# Substitutions in a minibinder against 6-carboxy-5,6,7,8-tetrahydropterin synthase

The target is the enzyme 6-carboxy-5,6,7,8-tetrahydropterin synthase from Thermoproteota.

Target sequence: MPRYLVVYTTYVVAGHALKNHSGPCRNPHGHNYVVRVWVERVDHSLDNLNMVIDYYMLKRSVDSVLSELDHANLNEVLGVDNPTSELLASWLAKRVAEKLGGEYRVARVEVCETPDFCAIYEP

The site combines strand residues (Tyr11, Val13 to His16, His29, Gly30, Asn32), loop residues (Ala17, Lys19, Pro28, Asp70 to Asn73) and helical Asn75 and Glu76.

Starting 66-residue minibinder: GLEDYEELPKPPSPEELERLGVTKQPDFKFEHPDLTLIEAERDKDGNIYLFAFDKNGKSRFLLKRN

Predicted starting complex, target first:
Amino acid sequence: MPRYLVVYTTYVVAGHALKNHSGPCRNPHGHNYVVRVWVERVDHSLDNLNMVIDYYMLKRSVDSVLSELDHANLNEVLGVDNPTSELLASWLAKRVAEKLGGEYRVARVEVCETPDFCAIYEP
Amino acid sequence: GLEDYEELPKPPSPEELERLGVTKQPDFKFEHPDLTLIEAERDKDGNIYLFAFDKNGKSRFLLKRN
Repeated sequence: MPRYLVVYTTYVVAGHALKNHSGPCRNPHGHNYVVRVWVERVDHSLDNLNMVIDYYMLKRSVDSVLSELDHANLNEVLGVDNPTSELLASWLAKRVAEKLGGEYRVARVEVCETPDFCAIYEP
Repeated sequence: GLEDYEELPKPPSPEELERLGVTKQPDFKFEHPDLTLIEAERDKDGNIYLFAFDKNGKSRFLLKRN
């Protein structure tokens, strides 16, 4: 069965710190995370304008979610001690789905910490 | 010391950073007992923008003008 998906690619700057028992974390990491979000319609169709989704609506929805992460401490935003790219991808998928509403589905989120390595979450 | 830095209430927006022409400074040396440097960037005029965490994990933003 063919599928129509739209992908939006952007980035967010954020950081995290590793904690341990012997003192403050000393391994700070700031990253330009490249984020890609794939969206489809839940009925696998196109709309009356032959689109999956309005591109600016998708951009605004994703950018709104990313604004919560911008220059933030990922340990605090995600509520975990080790905020991996995998966990960031799933967190983004959930939050973007909440913004888009019920006629759309987030099919995949990719988060790249470096150009060479990306984590992918598929709901 | 932070004598040469002013604190910003928020980071520059992505649009502002693009206009400012910032480049990352991964080897930038910054040491402070209460701050952990996360990222340093330099704009095309030589100003330095720091993103750091304080002891409580709260984000701090500092600007050193050239």

All structures and binding outcomes here come from computation, not measurement. Each round compares a variant with the baseline, the best design so far. Substitutions are always in the binder.

## Round 1: Glu39Asp

Q: What does Glu39Asp do in the binder's first strand?

A: It is predicted to strengthen binding. Glutamate has no stable target contact, while the shorter aspartate only grazes target Val13, which hardly explains the gain. Asp39 enters the baseline.

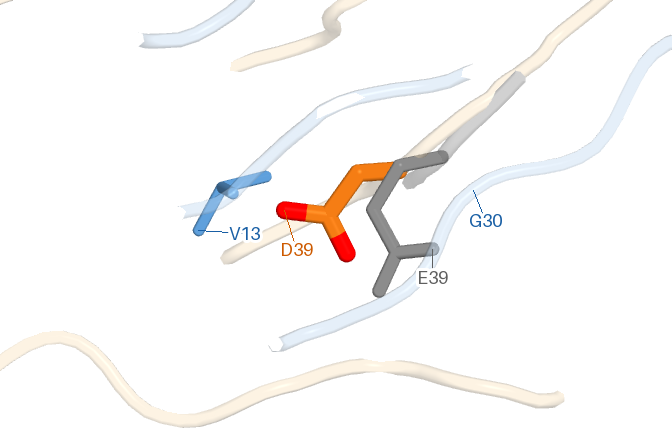
Glu39Asp near target Val13 and Gly30, with the old side chain gray, the new one orange and target residues blue. The close-ups each come from a single predicted structure, whose polar contacts are dashed; the text follows the consensus of the predictions, so the two can differ.

## Round 2: Phe61Trp

Q: How does Phe61Trp fare in the third strand?

A: The modelled interface deteriorates sharply. Phe61 rests against target His71, but the variant cannot be placed reliably on the target. The larger ring may not fit there, and the baseline keeps Phe61.

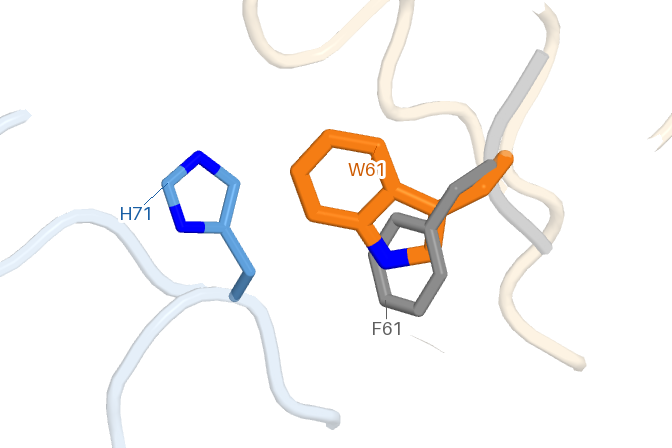
Phe61Trp beside target His71.

## Round 3: Phe51Tyr and Gly57Lys

Q: What follows from Phe51Tyr in the second strand with Gly57Lys in the third?

A: The pair is computed to be strongly unfavorable and is dropped. In the baseline, Phe51 lies against target Val13, Ala14, His71 and Ala72, and the Gly57 backbone hydrogen-bonds to target Asn73. With a hydroxyl and a charged side chain added, no dependable binding mode emerges. This round cannot separate their effects.

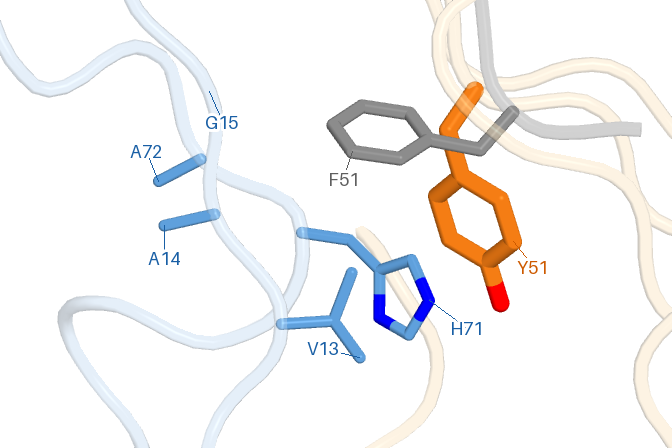
Phe51Tyr with target Val13, Ala14, His71 and Ala72.

## Round 4: Pro11Leu and Phe51His

Q: What happens when Pro11Leu, in a loop, accompanies Phe51His?

A: Binding is predicted to weaken greatly, so the baseline stands. Pro11 and Phe51 both touch target His71, whereas the variant's position is uncertain. Packing around that histidine may suffer, though either substitution could be responsible.

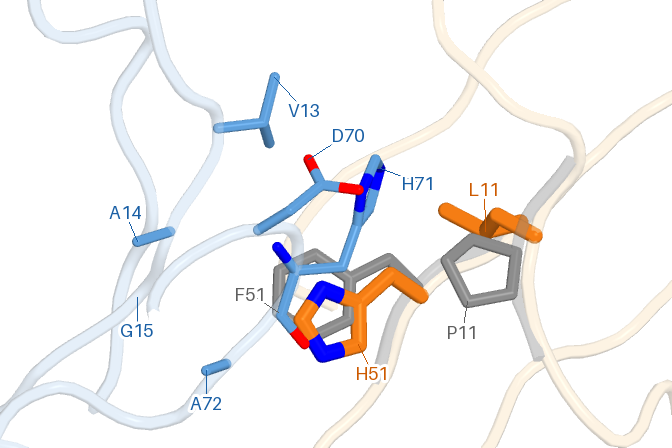
Phe51His and Pro11Leu laid onto the earlier design's pose, near target Val13, Ala14, Asp70, His71 and Ala72.

## Round 5: Pro11Phe

Q: How does Pro11Phe alone compare?

A: The modelled interface improves, and Phe11 is carried forward. Both residues contact target His71, so the partner is unchanged. A broad aromatic face plausibly covers the histidine better than proline's small ring.

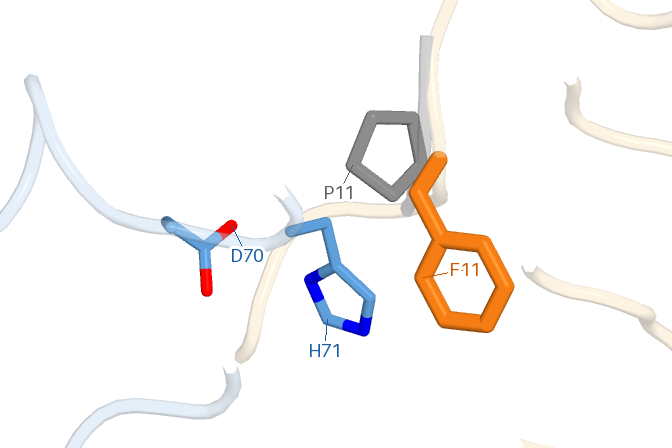
Pro11Phe beside target Asp70 and His71.

## Round 6: Phe51Thr and Gly57Asn

Q: What do two polar substitutions, Phe51Thr and Gly57Asn, bring?

A: They are predicted to weaken binding severely, and neither is kept. The baseline has Phe51 bridging target Val13, Ala14, His71 and Ala72, and Gly57 bonded to target Asn73; the variant has no trustworthy placement. Threonine may be too small to span that surface, but its effect is not isolated.

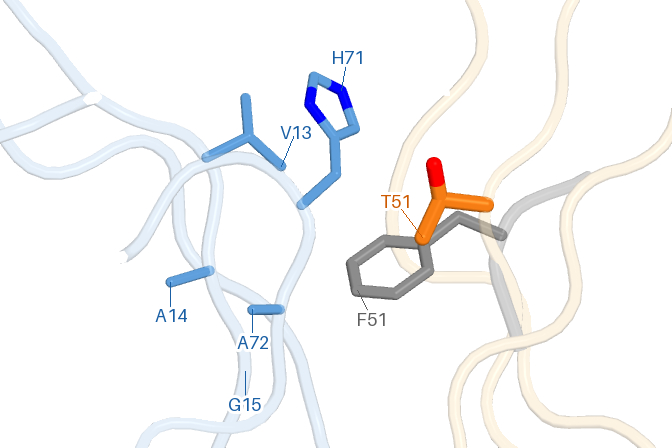
Phe51Thr facing target Val13, Ala14, His71 and Ala72.

## Round 7: Phe51Lys

Q: What is the effect of Phe51Lys by itself?

A: It is computed to be highly unfavorable. The ring that meets target Val13, Ala14, His71 and Ala72 is gone, and the complex becomes poorly defined. A flexible, charged chain probably replaces flat packing badly and is costly to bury. Phe51 stays.

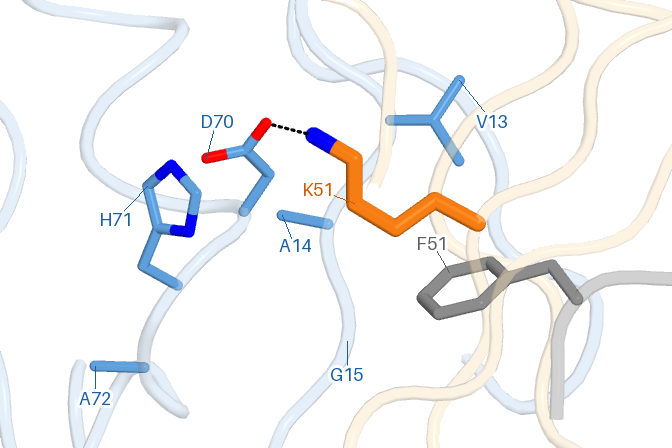
Phe51Lys among target Val13, Ala14, Asp70, His71 and Ala72.

## Round 8: Phe11Asn

Q: How does the binder's loop respond to Phe11Asn?

A: The modelled interface deteriorates, so Phe11 remains. Asparagine still touches target His71 and even adds a hydrogen bond to it. That bond, which competes with water, apparently does not repay the lost aromatic surface.

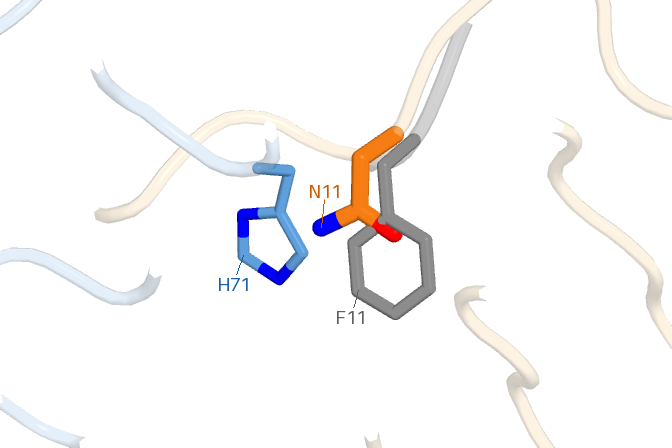
Phe11Asn next to target His71.

## Round 9: Leu17Arg and Gly57Phe

Q: What comes of Leu17Arg in the first helix together with Gly57Phe?

A: The pair is predicted to strengthen binding greatly, and both join the baseline. Leu17 has no lasting contact, whereas Arg17 forms a salt bridge with target Asp70. Phe57 keeps the backbone hydrogen bond to target Asn73 and settles its ring against target His16, Ala17, Lys19, Pro28, Asn73 and Asn75. Charge pairing and new packing may both contribute.

Elsewhere, binder Asp39 now presses against target Val13 and His71 and hydrogen-bonds to the latter. Binder Thr36 and Ile38 lose touch with target Pro28, as does binder Phe51 with target Val13.

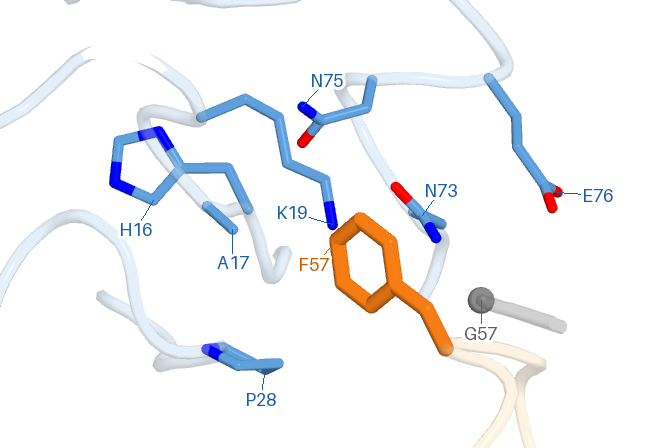
Gly57Phe among target His16, Ala17, Lys19, Pro28, Asn73 and Asn75.

## Round 10: Phe57Trp

Q: What does enlarging the ring with Phe57Trp do?

A: The substitution is computed to be strongly unfavorable. Tryptophan retains the backbone bond and its contacts with target Ala17, Lys19, Pro28 and Asn75, but no longer packs against His16 or Asn73. Binder Asp39 also loses its packing with target His71. The double ring seems to fit less closely, and Phe57 stays.

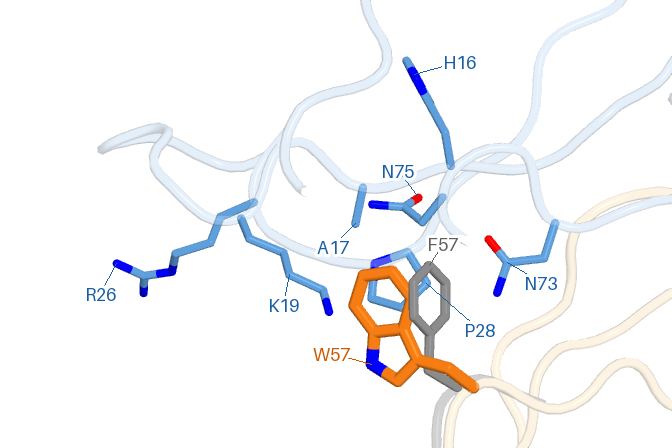
Phe57Trp with target His16, Ala17, Lys19, Pro28, Asn73 and Asn75.

## Round 11: Phe51Tyr

Q: How does Phe51Tyr fare alone?

A: Predicted binding is essentially unchanged, and the baseline keeps Phe51. Tyrosine still meets target His71 and Ala72, loses Ala14, and hydrogen-bonds to the backbone of Ala72 and Asn73, perhaps an even trade. This points toward Gly57Lys as the problem in round 3, although the baseline has changed since.

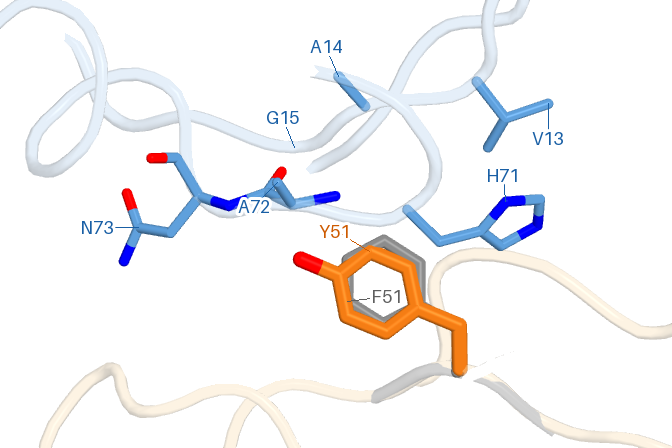
Phe51Tyr near target Ala14, His71, Ala72 and Asn73.

## Round 12: Lys24His and Gln25Tyr

Q: What about the neighboring loop substitutions Lys24His and Gln25Tyr?

A: The modelled interface holds about level, and neither is adopted. Position 24 exchanges packing against target Asn32 for a hydrogen bond to it. Position 25 makes no persistent contact with either side chain, so it probably matters little.

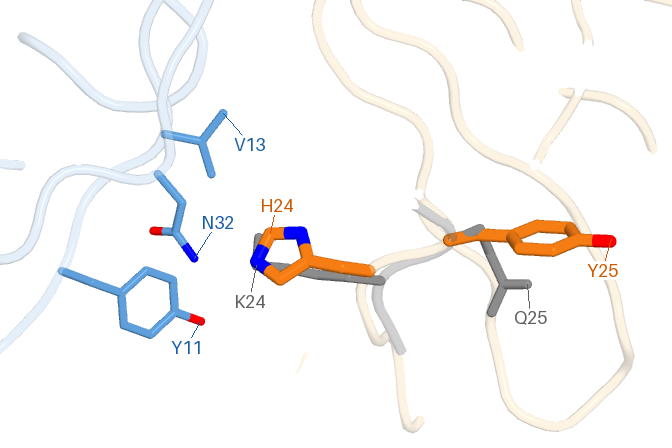
Lys24His and Gln25Tyr with target Tyr11, Val13 and Asn32.

## Round 13: Phe53Arg

Q: What does Phe53Arg do in the second strand?

A: Binding is predicted to weaken drastically. Phe53 sits against target Gly15, Pro28 and Asn73, while the arginine variant finds no convincing orientation. Those uncharged residues likely suit a flat, nonpolar ring better than a positive charge. Phe53 is retained.

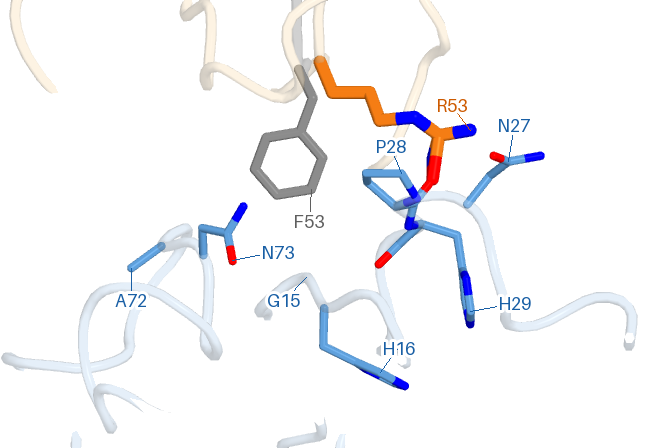
Phe53Arg near target Gly15, Pro28 and Asn73.

## Round 14: Arg17Tyr

Q: How does Arg17Tyr compare in the helix?

A: The modelled interface deteriorates markedly, so Arg17 stays. Tyrosine hydrogen-bonds to target Asp70 and His71, but the salt bridge to Asp70 disappears. This suggests that charge pairing is worth more here than neutral hydrogen bonds.

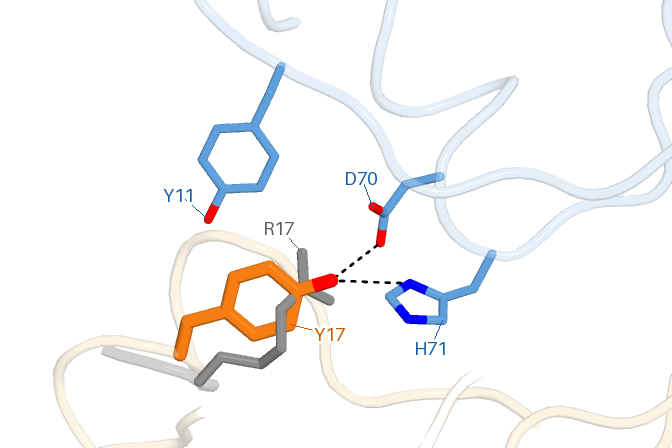
Arg17Tyr beside target Tyr11, Asp70 and His71.

## Round 15: Lys24Asp and Ile38Trp

Q: What results from Lys24Asp with Ile38Trp in the first strand?

A: The combination is computed to be very unfavorable and is set aside. In the baseline, Lys24 touches target Asn32 and Ile38 touches target His29; the variant cannot be positioned with confidence. The reversed charge, the added bulk or both could be the cause.

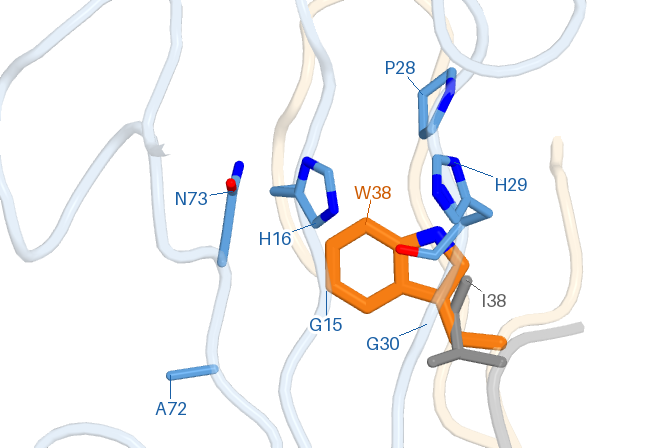
Ile38Trp near target Pro28, His29 and Gly30.

## Round 16: Phe57Leu

Q: What happens with an aliphatic side chain, in Phe57Leu?

A: It is predicted to weaken binding greatly. Leucine keeps the backbone bond to target Asn73 and packs against Ala17 and Pro28, but loses the ring's contacts with His16, Lys19, Asn73 and Asn75. Together with the tryptophan result, this suggests that size and shape matter beyond hydrophobicity. Phe57 remains.

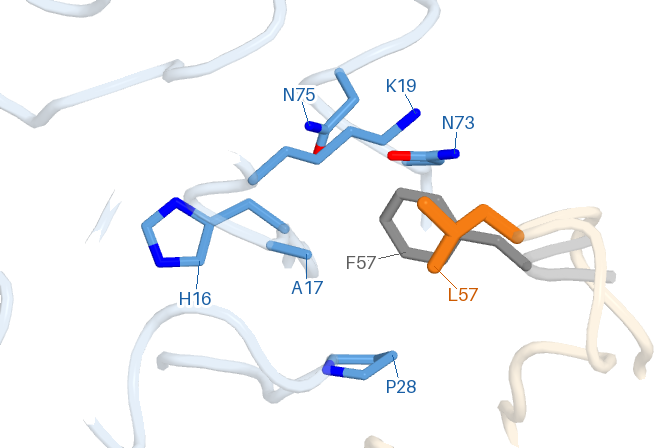
Phe57Leu among target His16, Ala17, Lys19, Pro28, Asn73 and Asn75.

## What this target wants from a binder

The best design is the round 9 variant, carrying Pro11Phe, Leu17Arg, Glu39Asp and Gly57Phe. Its interface is confidently modelled, and its predicted binding is far better than the starting design's.

Final sequence: GLEDYEELPKFPSPEERERLGVTKQPDFKFEHPDLTLIDAERDKDGNIYLFAFDKNFKSRFLLKRN

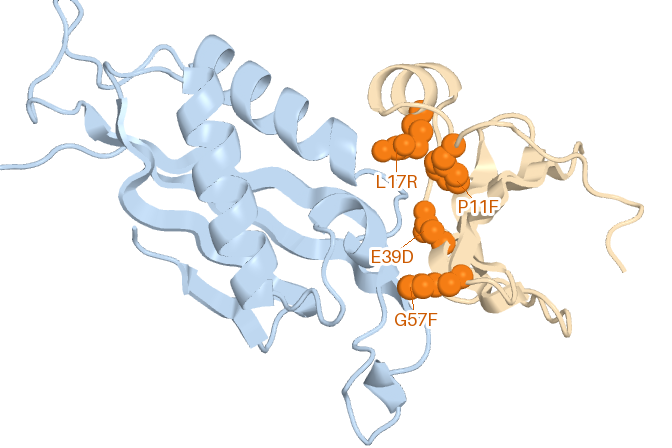
The final complex, with the target pale blue, the binder pale orange and side chains that differ from the start as orange spheres.

The predictions favor an aromatic core at binder positions 51, 53 and 57. Phenylalanine or tyrosine serves at 51, against target His71 and Ala72. Phenylalanine is preferred at 53, over target Gly15 and Pro28, and at 57, where both tryptophan and leucine fall far short.

Around that core, they favor a positive charge at binder position 17 opposite target Asp70, and an aromatic ring at 11 and aspartate at 39 beside target His71. The final model also shows binder Glu41 hydrogen-bonding to target His71 and binder Lys58 forming a salt bridge with target Glu76, though no round tests either.

The predictions argue against lysine at 51, arginine at 53 and tryptophan at 61. They also disfavor trading the ring at 11 or the salt bridge at 17 for neutral hydrogen bonds.